Interviewer: The target is a DUF6950 domain-containing protein from Gammaproteobacteria: MKRKNDWPTELANFLLKTRKTPFKWGENDCCLFAANAILAMGGKDVAKDVRGHYTTAIGARRIMKSLGAANVVELLTQRLGEPDGKLMRGAIVAVESDGQQVAGVFYHKPWALTVNDGLQGMPHESVIASWSLS

The starting nanobody, numbered sequentially along its chain, is: QVKLEESGGGLVQAGGSLRLSCAASGSTSNLEDMGWFRQAPGKEREFVADIDLSDGSTYYADSVKGRFTIYRDNYKNTVYLQMNSLKPEDTAVYYCNATDIEEAERYWGQGTQVTVSS

Modelled complex:
């Protein structure tokens, strides 16, 4: 993936902003968070076709099913390729929490955008797949 | 609150070297990274280098790769920028930066002037 010259700073700025941004399905949600991080680092919008096309959790699940993905790992694999298992700053991650898979980004630790608590740091051991995008 | 104090700037001839220091104090336990930006007169602030405080990995802007080295001490929240083979184009105010995602804060130092004469 092609990144901006200052992508570590841009990713940090994105995380700081997301920490303060309300959760909203179809715009700023757990599914789009990883795609938004990639955009902030200077990549392409890997979620362009679905952004703004749903407004609820049920809508998001229906979109994922229509794309042929049974879970977040499969969806990210379709969009990013095979996971490489490398954890480093800027990697996209799939994390598991309470039996649910959520997309995230690694910056010192895994970060995921949650419905009730916004952007949260996750335990390292919650990572079930990662894409360094290097 | 985190406070960042830079030191080590000054006037140096082209081809020379300087070492900048940035000491972080206050509530530093959750800082994710520390790094350096610079701003020349009439230009936008630009990224120079940073270091991940968890694993020590570093990242450099293309314009300084091979000439500048960022590193930290083992026991202090202090990072250093060793600047070798300095060029007049490196003349700028250099700002230390630190990031705390948990507190949603980015901290900046006051800046230290580096002037490289030909």
């Amino acid at each position: 993936m092609k990144r901006k010259n200052d992508w570590p700073t841009e990713l940090a700025n994105f995380l700081l902003k997301t920490r303060k941004t309300p959760f909203k399905w179809g715009e700023n949600d757990c599914c789009l968070f990883a795609a938004n991080a990639i955009l902030a680092m200077g990549g392409k919008d890997v979620a362009k076709d679905v952004r703004g096309h749903y407004t609820t959790a049920i809508g998001a699940r229906r979109i994922m099913k229509s794309l042929g993905a049974a879970n977040v790992v499969e969806l990210l694999t379709q969009r990013l390729g095979e996971p490489d298992g490398k954890l480093m700053r800027g990697a996209i991650v799939a994390v598991e929490s309470d039996g649910q898979q959520v997309a995230g980004v690694f910056y010192h630790k895994p970060w995921a955008l949650t419905v009730n608590d916004g952007l949260q740091g996750m335990p390292h051991e919650s990572v079930i797949a990662s894409w360094s995008l290097s | 609150q985190v406070k960042l104090e830079e030191s080590g700037g000054g006037l140096v001839q082209a081809g020379g070297s300087l070492r900048l220091s940035c000491a972080a104090s206050g509530s530093t336990s959750n800082l994710e990274d520390m790094g350096w930006f610079r701003q020349a007169p009439g230009k936008e602030r630009e990224f120079v280098a940073d270091i991940d405080l968890s694993d020590g990995s570093t990242y450099y802007a293309d314009s300084v790769k091979g000439r500048f080295t960022i590193y930290r001490d083992n026991y202090k929240n202090t990072v250093y920028l060793q600047m070798n083979s300095l060029k007049p184009e490196d003349t700028a105010v250099y700002y230390c930066n630190a990031t705390d995602i948990e507190e949603a804060e980015r901290y900046w130092g006051q800046g230290t002037q580096v002037t490289v004469s030909s």

Designer: Every structure and binding outcome here is a computer prediction rather than a measurement.

Interviewer: Is D33N with I101L an upgrade over the starting design?

Designer: No, it's a predicted sideways move. In CDR1, Asn33 keeps a hydrogen bond to the target's Tyr107 but, being neutral, loses the salt bridge to Arg89. In CDR3, Leu101 covers the same hydrophobic target residues as isoleucine, Leu15, Leu16 and Trp111, and adds Tyr107. The starting design remains the parent, the best so far.

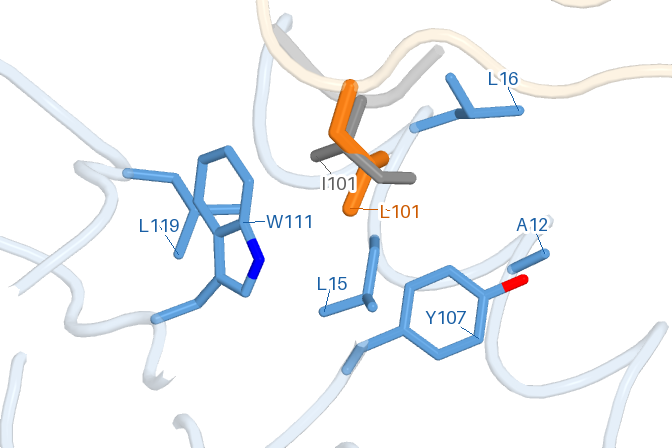
I101L beside the target's Leu15, Leu16, Tyr107 and Trp111, with the old side chain gray, the new one orange and target residues blue. In every panel, a dashed line is a polar contact in that particular model; the description keeps to bonds found in a majority of the models.

Interviewer: Does S54T with I101K leave binding better or worse?

Designer: Far worse, by prediction, with no reliable pose. The parent's Ser54, in CDR2, hydrogen-bonds to the target's His108. Threonine might crowd that spot, and lysine would bring a charge into the hydrophobic patch.

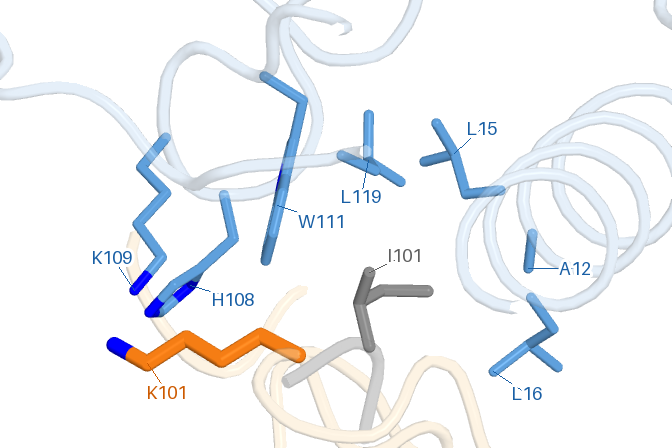
I101K overlaid on the parent's pose, near the target's Leu15, Leu16 and Trp111.

Interviewer: What's your verdict on D52F, S57G and Y59F, all in CDR2?

Designer: Neutral; predicted binding is flat. Phe52 lies against the target's Arg89, Tyr107 and His108, while position 57 still only grazes Arg89. Phe59 loses tyrosine's hydrogen bonds to the target's Asn5 and Trp7 but still rests on Trp7 and Pro8. The binder's Asp33 also loses its salt bridge, so gains and losses may cancel.

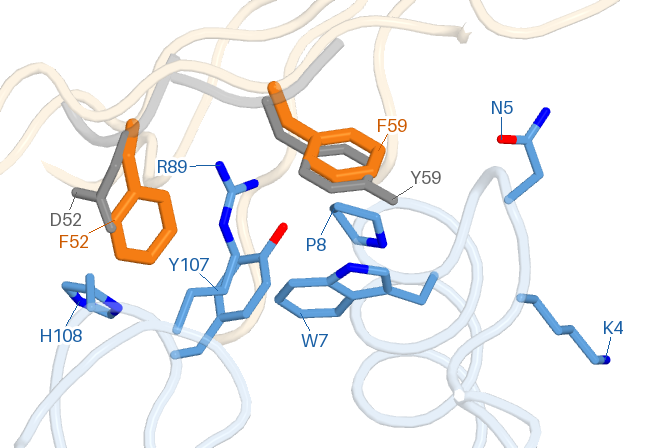
Y59F and D52F with the target's Trp7, Pro8, Arg89, Tyr107 and His108.

Interviewer: Do S57N and I101L make it bind better?

Designer: No, predicted binding stays about the same. Asn57 hardly reaches the target's Arg89, and Leu101 reproduces isoleucine's contacts, suggesting that either aliphatic shape fits.

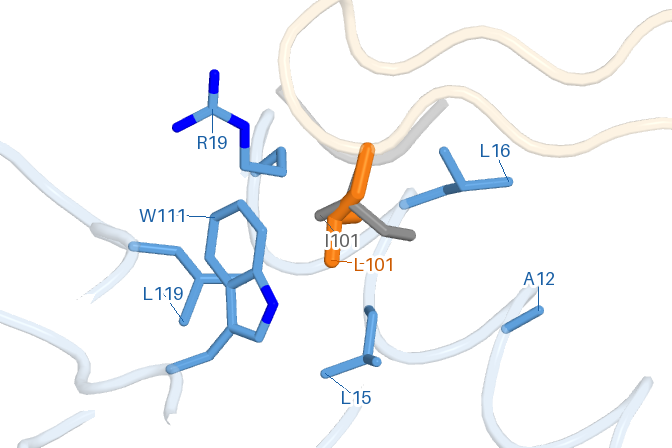
I101L among the target's Leu15, Leu16, Arg19 and Trp111.

Interviewer: Is S57D with R106P an upgrade?

Designer: No, it's a large predicted downgrade, and the placement is uncertain. The parent's Arg106, in CDR3, hydrogen-bonds to Asn13 and the Thr9 backbone on a target helix. Proline can't donate those bonds and may distort the loop, though Asp57 could contribute too.

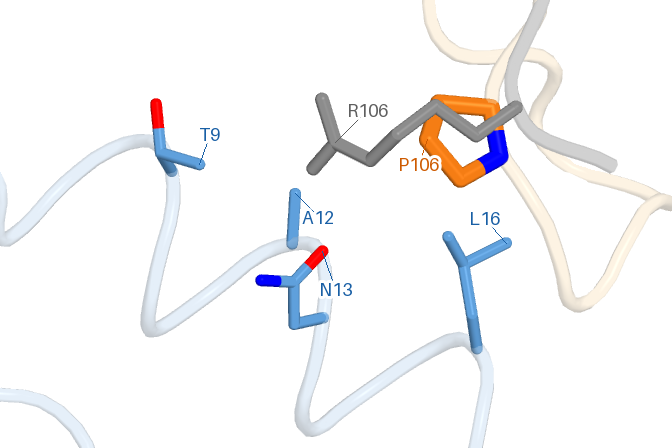
R106P overlaid on the parent's pose, beside the target's Thr9 and Asn13.

Interviewer: Better or worse with E32L, I101H and A104I?

Designer: Worse in the prediction, without a trustworthy pose. The parent's Glu32 sits against the target's Tyr107 and His108, and its Ala104 against Arg19 and Lys20. Isoleucine may be too bulky at 104, or histidine too polar at 101, but the edits can't be separated.

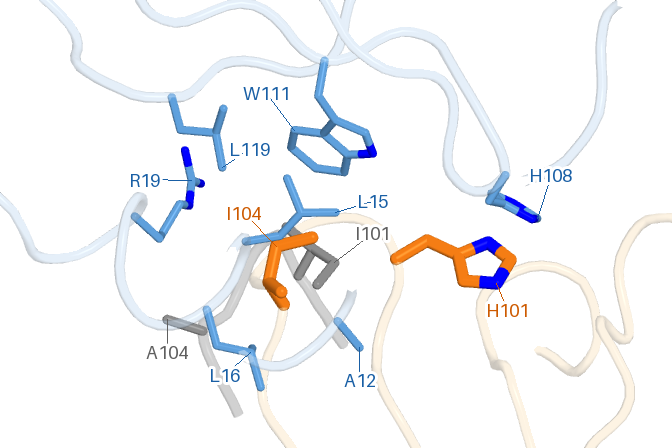
A104I and I101H overlaid on the parent's pose, near the target's Leu15, Arg19 and Trp111.

Interviewer: How do you judge E32D, D33N and S57E?

Designer: Favourable; predicted binding goes up, and this becomes the parent. The shorter Asp32 still meets the target's Tyr107 and His108, and Asn33 again gives up the salt bridge while bonding to Tyr107. Where serine only brushed Arg89, Glu57 hydrogen-bonds to it, including its backbone. That may help, although no variant isolates it.

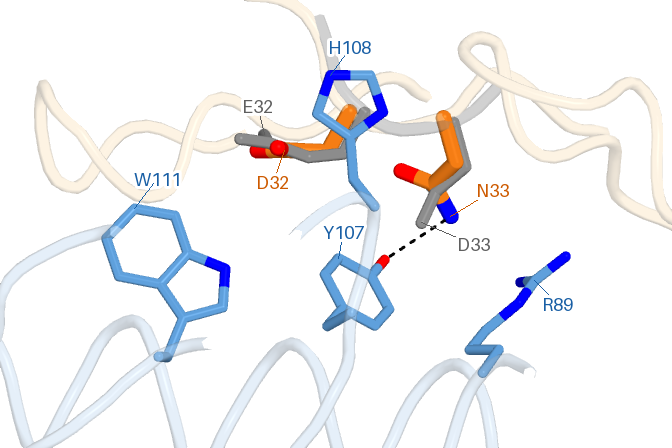
E32D and D33N beside the target's Arg89, Tyr107 and His108.

Interviewer: Do D50T, Y59D and I101Y improve binding?

Designer: No, it's predicted to bind far worse, with no dependable pose. The edits remove the acid that pairs with the target's Arg89 and the ring resting on Trp7 and Pro8, and put a large aromatic into the Leu15 patch. Any of these could matter.

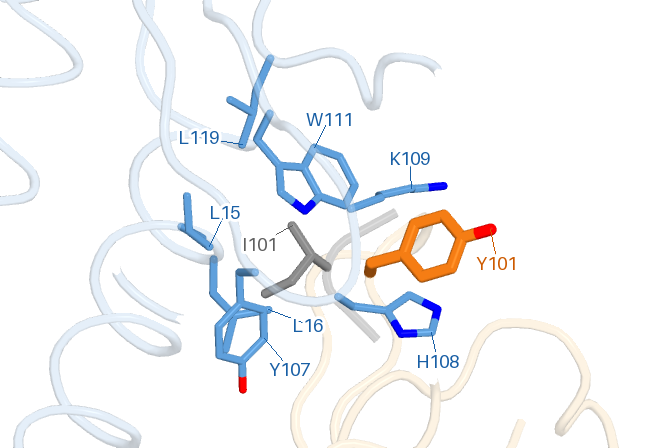
I101Y overlaid on the parent's pose, among the target's Leu15, Leu16, Tyr107 and Trp111.

Interviewer: Is N33I with E102D an upgrade?

Designer: No, it's a steep predicted downgrade. Ile33 touches the target's Tyr107 but can't supply asparagine's hydrogen bond. In CDR3, Glu102 forms salt bridges to both Arg19 and Lys109 on the target, whereas Asp102 holds only Arg19, perhaps for lack of reach.

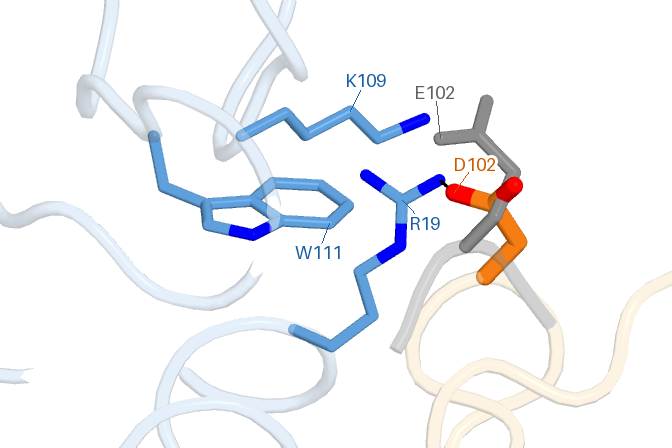
E102D near the target's Arg19, Lys109 and Trp111.

Interviewer: Do D50E and D52Y leave binding better or worse?

Designer: Worse, according to the prediction. Glu50 keeps the salt bridge to the target's Arg89, and Tyr52 adds a hydrogen bond there and leans on Tyr107. But the binder's Asp32 and Ser54 lose packing against His108, so the larger side chains may displace their neighbours.

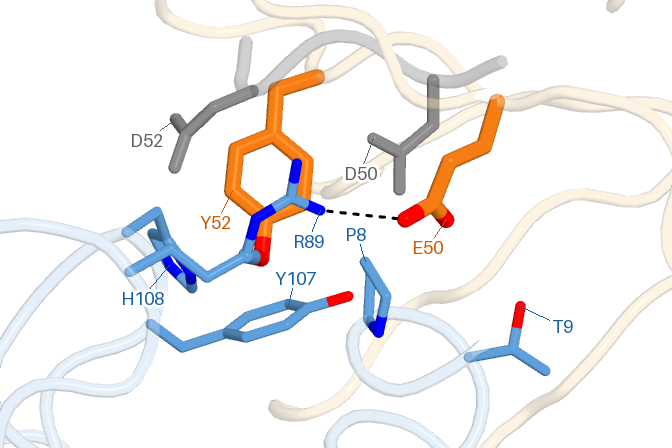
D52Y and D50E by the target's Arg89, Tyr107 and His108.

Interviewer: What's the verdict on E102D with R106Y?

Designer: Unfavourable; predicted binding drops sharply. This time Asp102 keeps its salt bridge to the target's Lys109 and loses the one to Arg19, again suggesting it is too short to span both. Tyr106 still lies on the target's Leu16 but lacks arginine's hydrogen bond to Asn13.

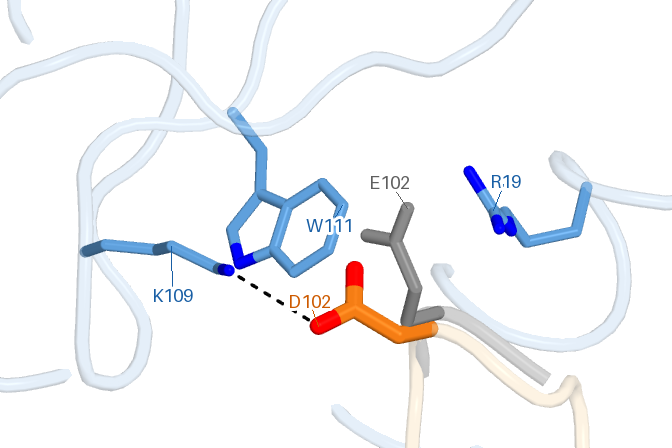
E102D alongside the target's Arg19, Lys109 and Trp111.

Interviewer: Do D32L and N33M make it bind better?

Designer: No, it's expected to bind worse. Leu32 keeps the target's His108 but leaves Tyr107, and Met33 only skims that tyrosine, with no hydrogen bond. This part of CDR1 seems to prefer short polar residues.

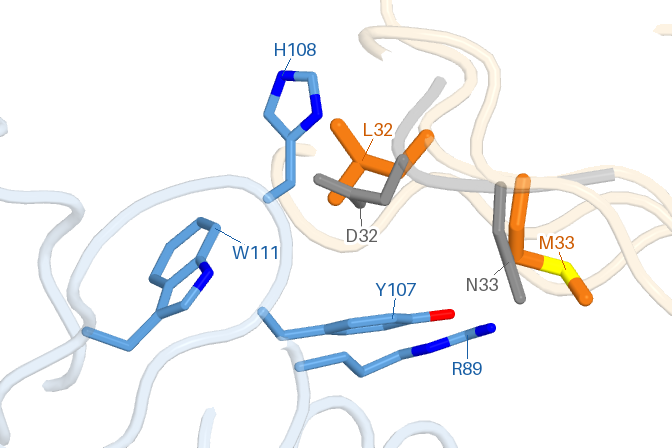
D32L and N33M near the target's Tyr107 and His108.

Interviewer: Is D32Q with I51F an upgrade?

Designer: No, it's a predicted downgrade. Gln32 meets the target's Tyr107 and His108 just as aspartate does, and neither residue at 51, in CDR2, holds a lasting contact with the target. The contacts don't explain this loss.

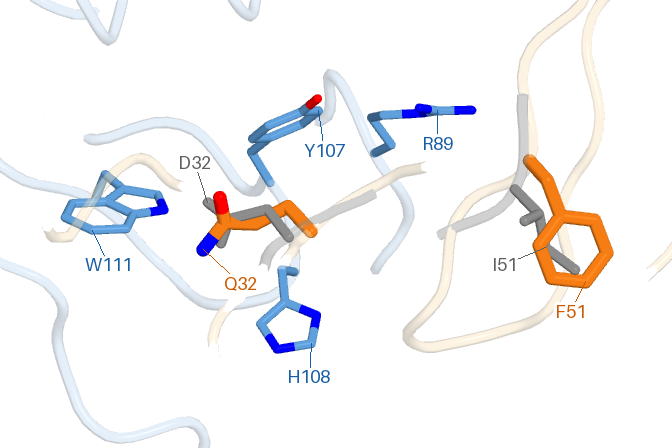
D32Q and I51F with the target's Arg89, Tyr107 and His108.

Interviewer: Better or worse with S54G and I101V?

Designer: Far better, by prediction, so this is the new parent. Gly54 gives up serine's side-chain contacts and bonds to the target's His108 through its backbone, while the binder's Asp52 gains packing and a hydrogen bond there. Val101 keeps the target's Leu15, Tyr107 and Trp111, releasing Leu16 and Arg19. Smaller residues may let the loops settle, though neither edit earns the credit alone.

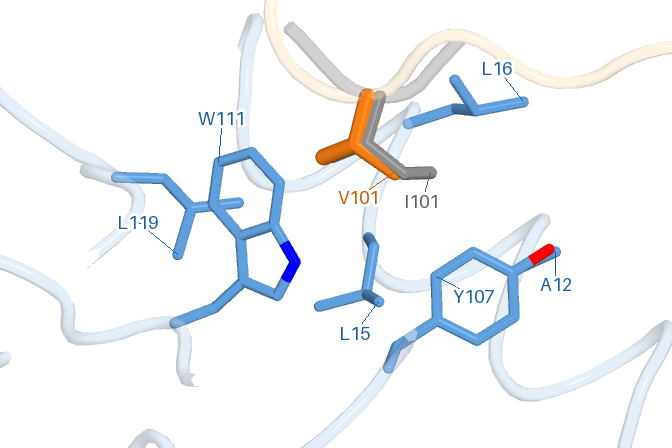
I101V among the target's Leu15, Leu16, Tyr107 and Trp111.

Interviewer: And your verdict on D32Y, Y59P and E105T?

Designer: Unfavourable; predicted binding falls a long way, and no convincing pose emerges. Proline removes the ring lying on the target's Asn5, Trp7 and Pro8, and Tyr32 may crowd His108. The parent's Glu105, in CDR3, has little contact to lose, only brushing the target's Leu16.

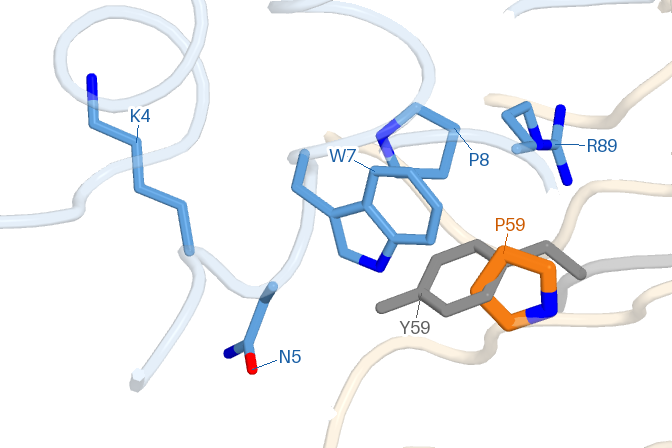
Y59P near the target's Asn5, Trp7 and Pro8.

Interviewer: Do Y59L and E102Q improve binding?

Designer: No, it's predicted to bind far worse. Leu59 still touches the target's Trp7 and Pro8 and adds Arg89, but loses Asn5. Gln102 keeps the backbone bond to the target's Arg19, glutamate's only steady contact in this parent. Losing the ring or the negative charge may be costly, but the contacts don't account for so large a drop.

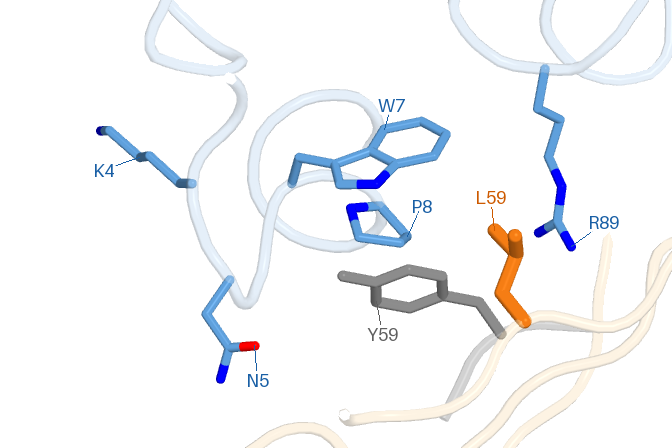
Y59L beside the target's Asn5, Trp7, Pro8 and Arg89.

Interviewer: Is D32I with G54D an upgrade?

Designer: No, it's a predicted downgrade. Ile32 stays against the target's Tyr107 and His108 but loses a backbone bond to the histidine. Asp54 now lies against His108, while the binder's Asp52 loses its hold there, as though the added side chain takes its space.

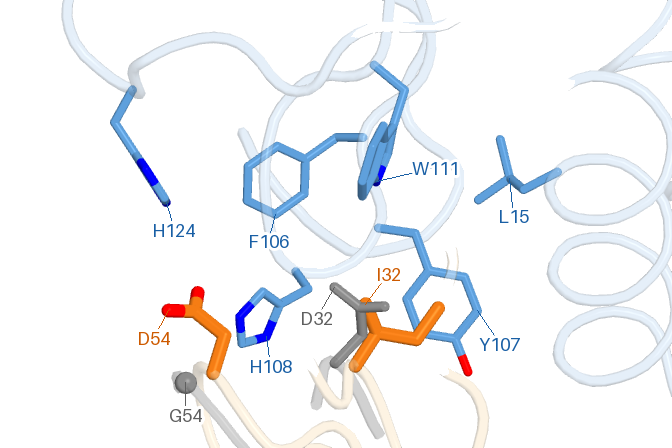
D32I and G54D around the target's Tyr107 and His108.

Interviewer: Do T99V and E105R leave binding better or worse?

Designer: Better, in the prediction, and both edits carry forward. In CDR3, Thr99 rests on the target's Leu16, whereas Val99 meets Ala12 and Tyr107. Replacing a hydroxyl with a methyl plausibly suits that nonpolar surface. Arg105, like glutamate, only grazes Leu16, though the charge reversal could still contribute.

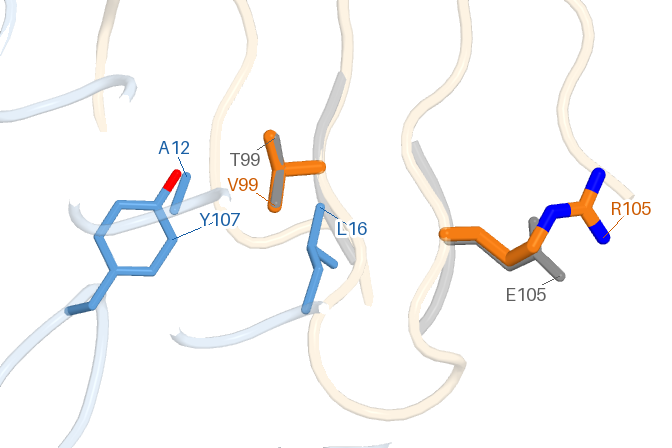
T99V and E105R near the target's Ala12, Leu16 and Tyr107.

Interviewer: Which design is best overall?

Designer: That variant, carrying E32D, D33N, S54G, S57E, T99V, I101V and E105R. It has a confidently modelled interface and is predicted to bind far better than the start: QVKLEESGGGLVQAGGSLRLSCAASGSTSNLDNMGWFRQAPGKEREFVADIDLGDGETYYADSVKGRFTIYRDNYKNTVYLQMNSLKPEDTAVYYCNAVDVEEARRYWGQGTQVTVSS

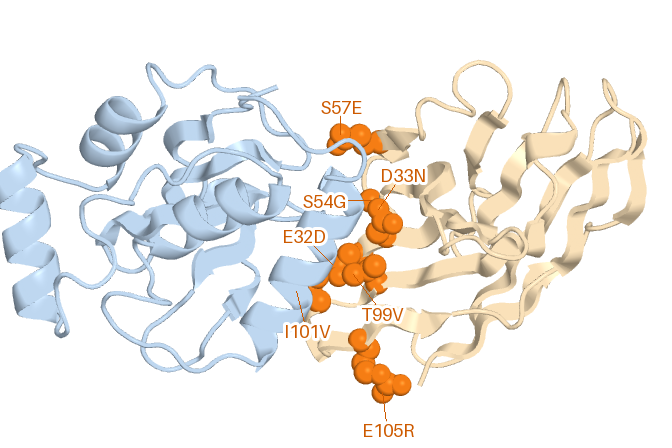
The final complex, with the target pale blue, the binder pale orange and side chains that differ from the start as orange spheres.

Interviewer: So what does this target want from a binder?

Designer: Every variant combines edits, so these preferences are inferred. The predictions favour compact aliphatic residues in CDR3, with Val99 and Val101 covering the target's Ala12, Leu15, Tyr107 and Trp111. Around the target's Tyr107 and His108, they favour the short polar Asp32, Asn33 and Asp52, with Gly54 leaving room.

Acids suit the target's arginines: Asp50 pairs with Arg89, Glu57 bonds to that residue's backbone, and the longer Glu102 reaches Arg19, next to a small Ala104. The binder also does best with an aromatic ring at 59 over the target's Trp7 and Pro8, and Arg106 bonding to the target's Asn13, while the framework's Phe37 rests on Thr9.

The predictions argue against charged or aromatic residues at 101, hydrophobic ones at 32 and 33, anything larger than serine at 54, losing the ring at 59, and replacing Asp50, Glu102 or Arg106.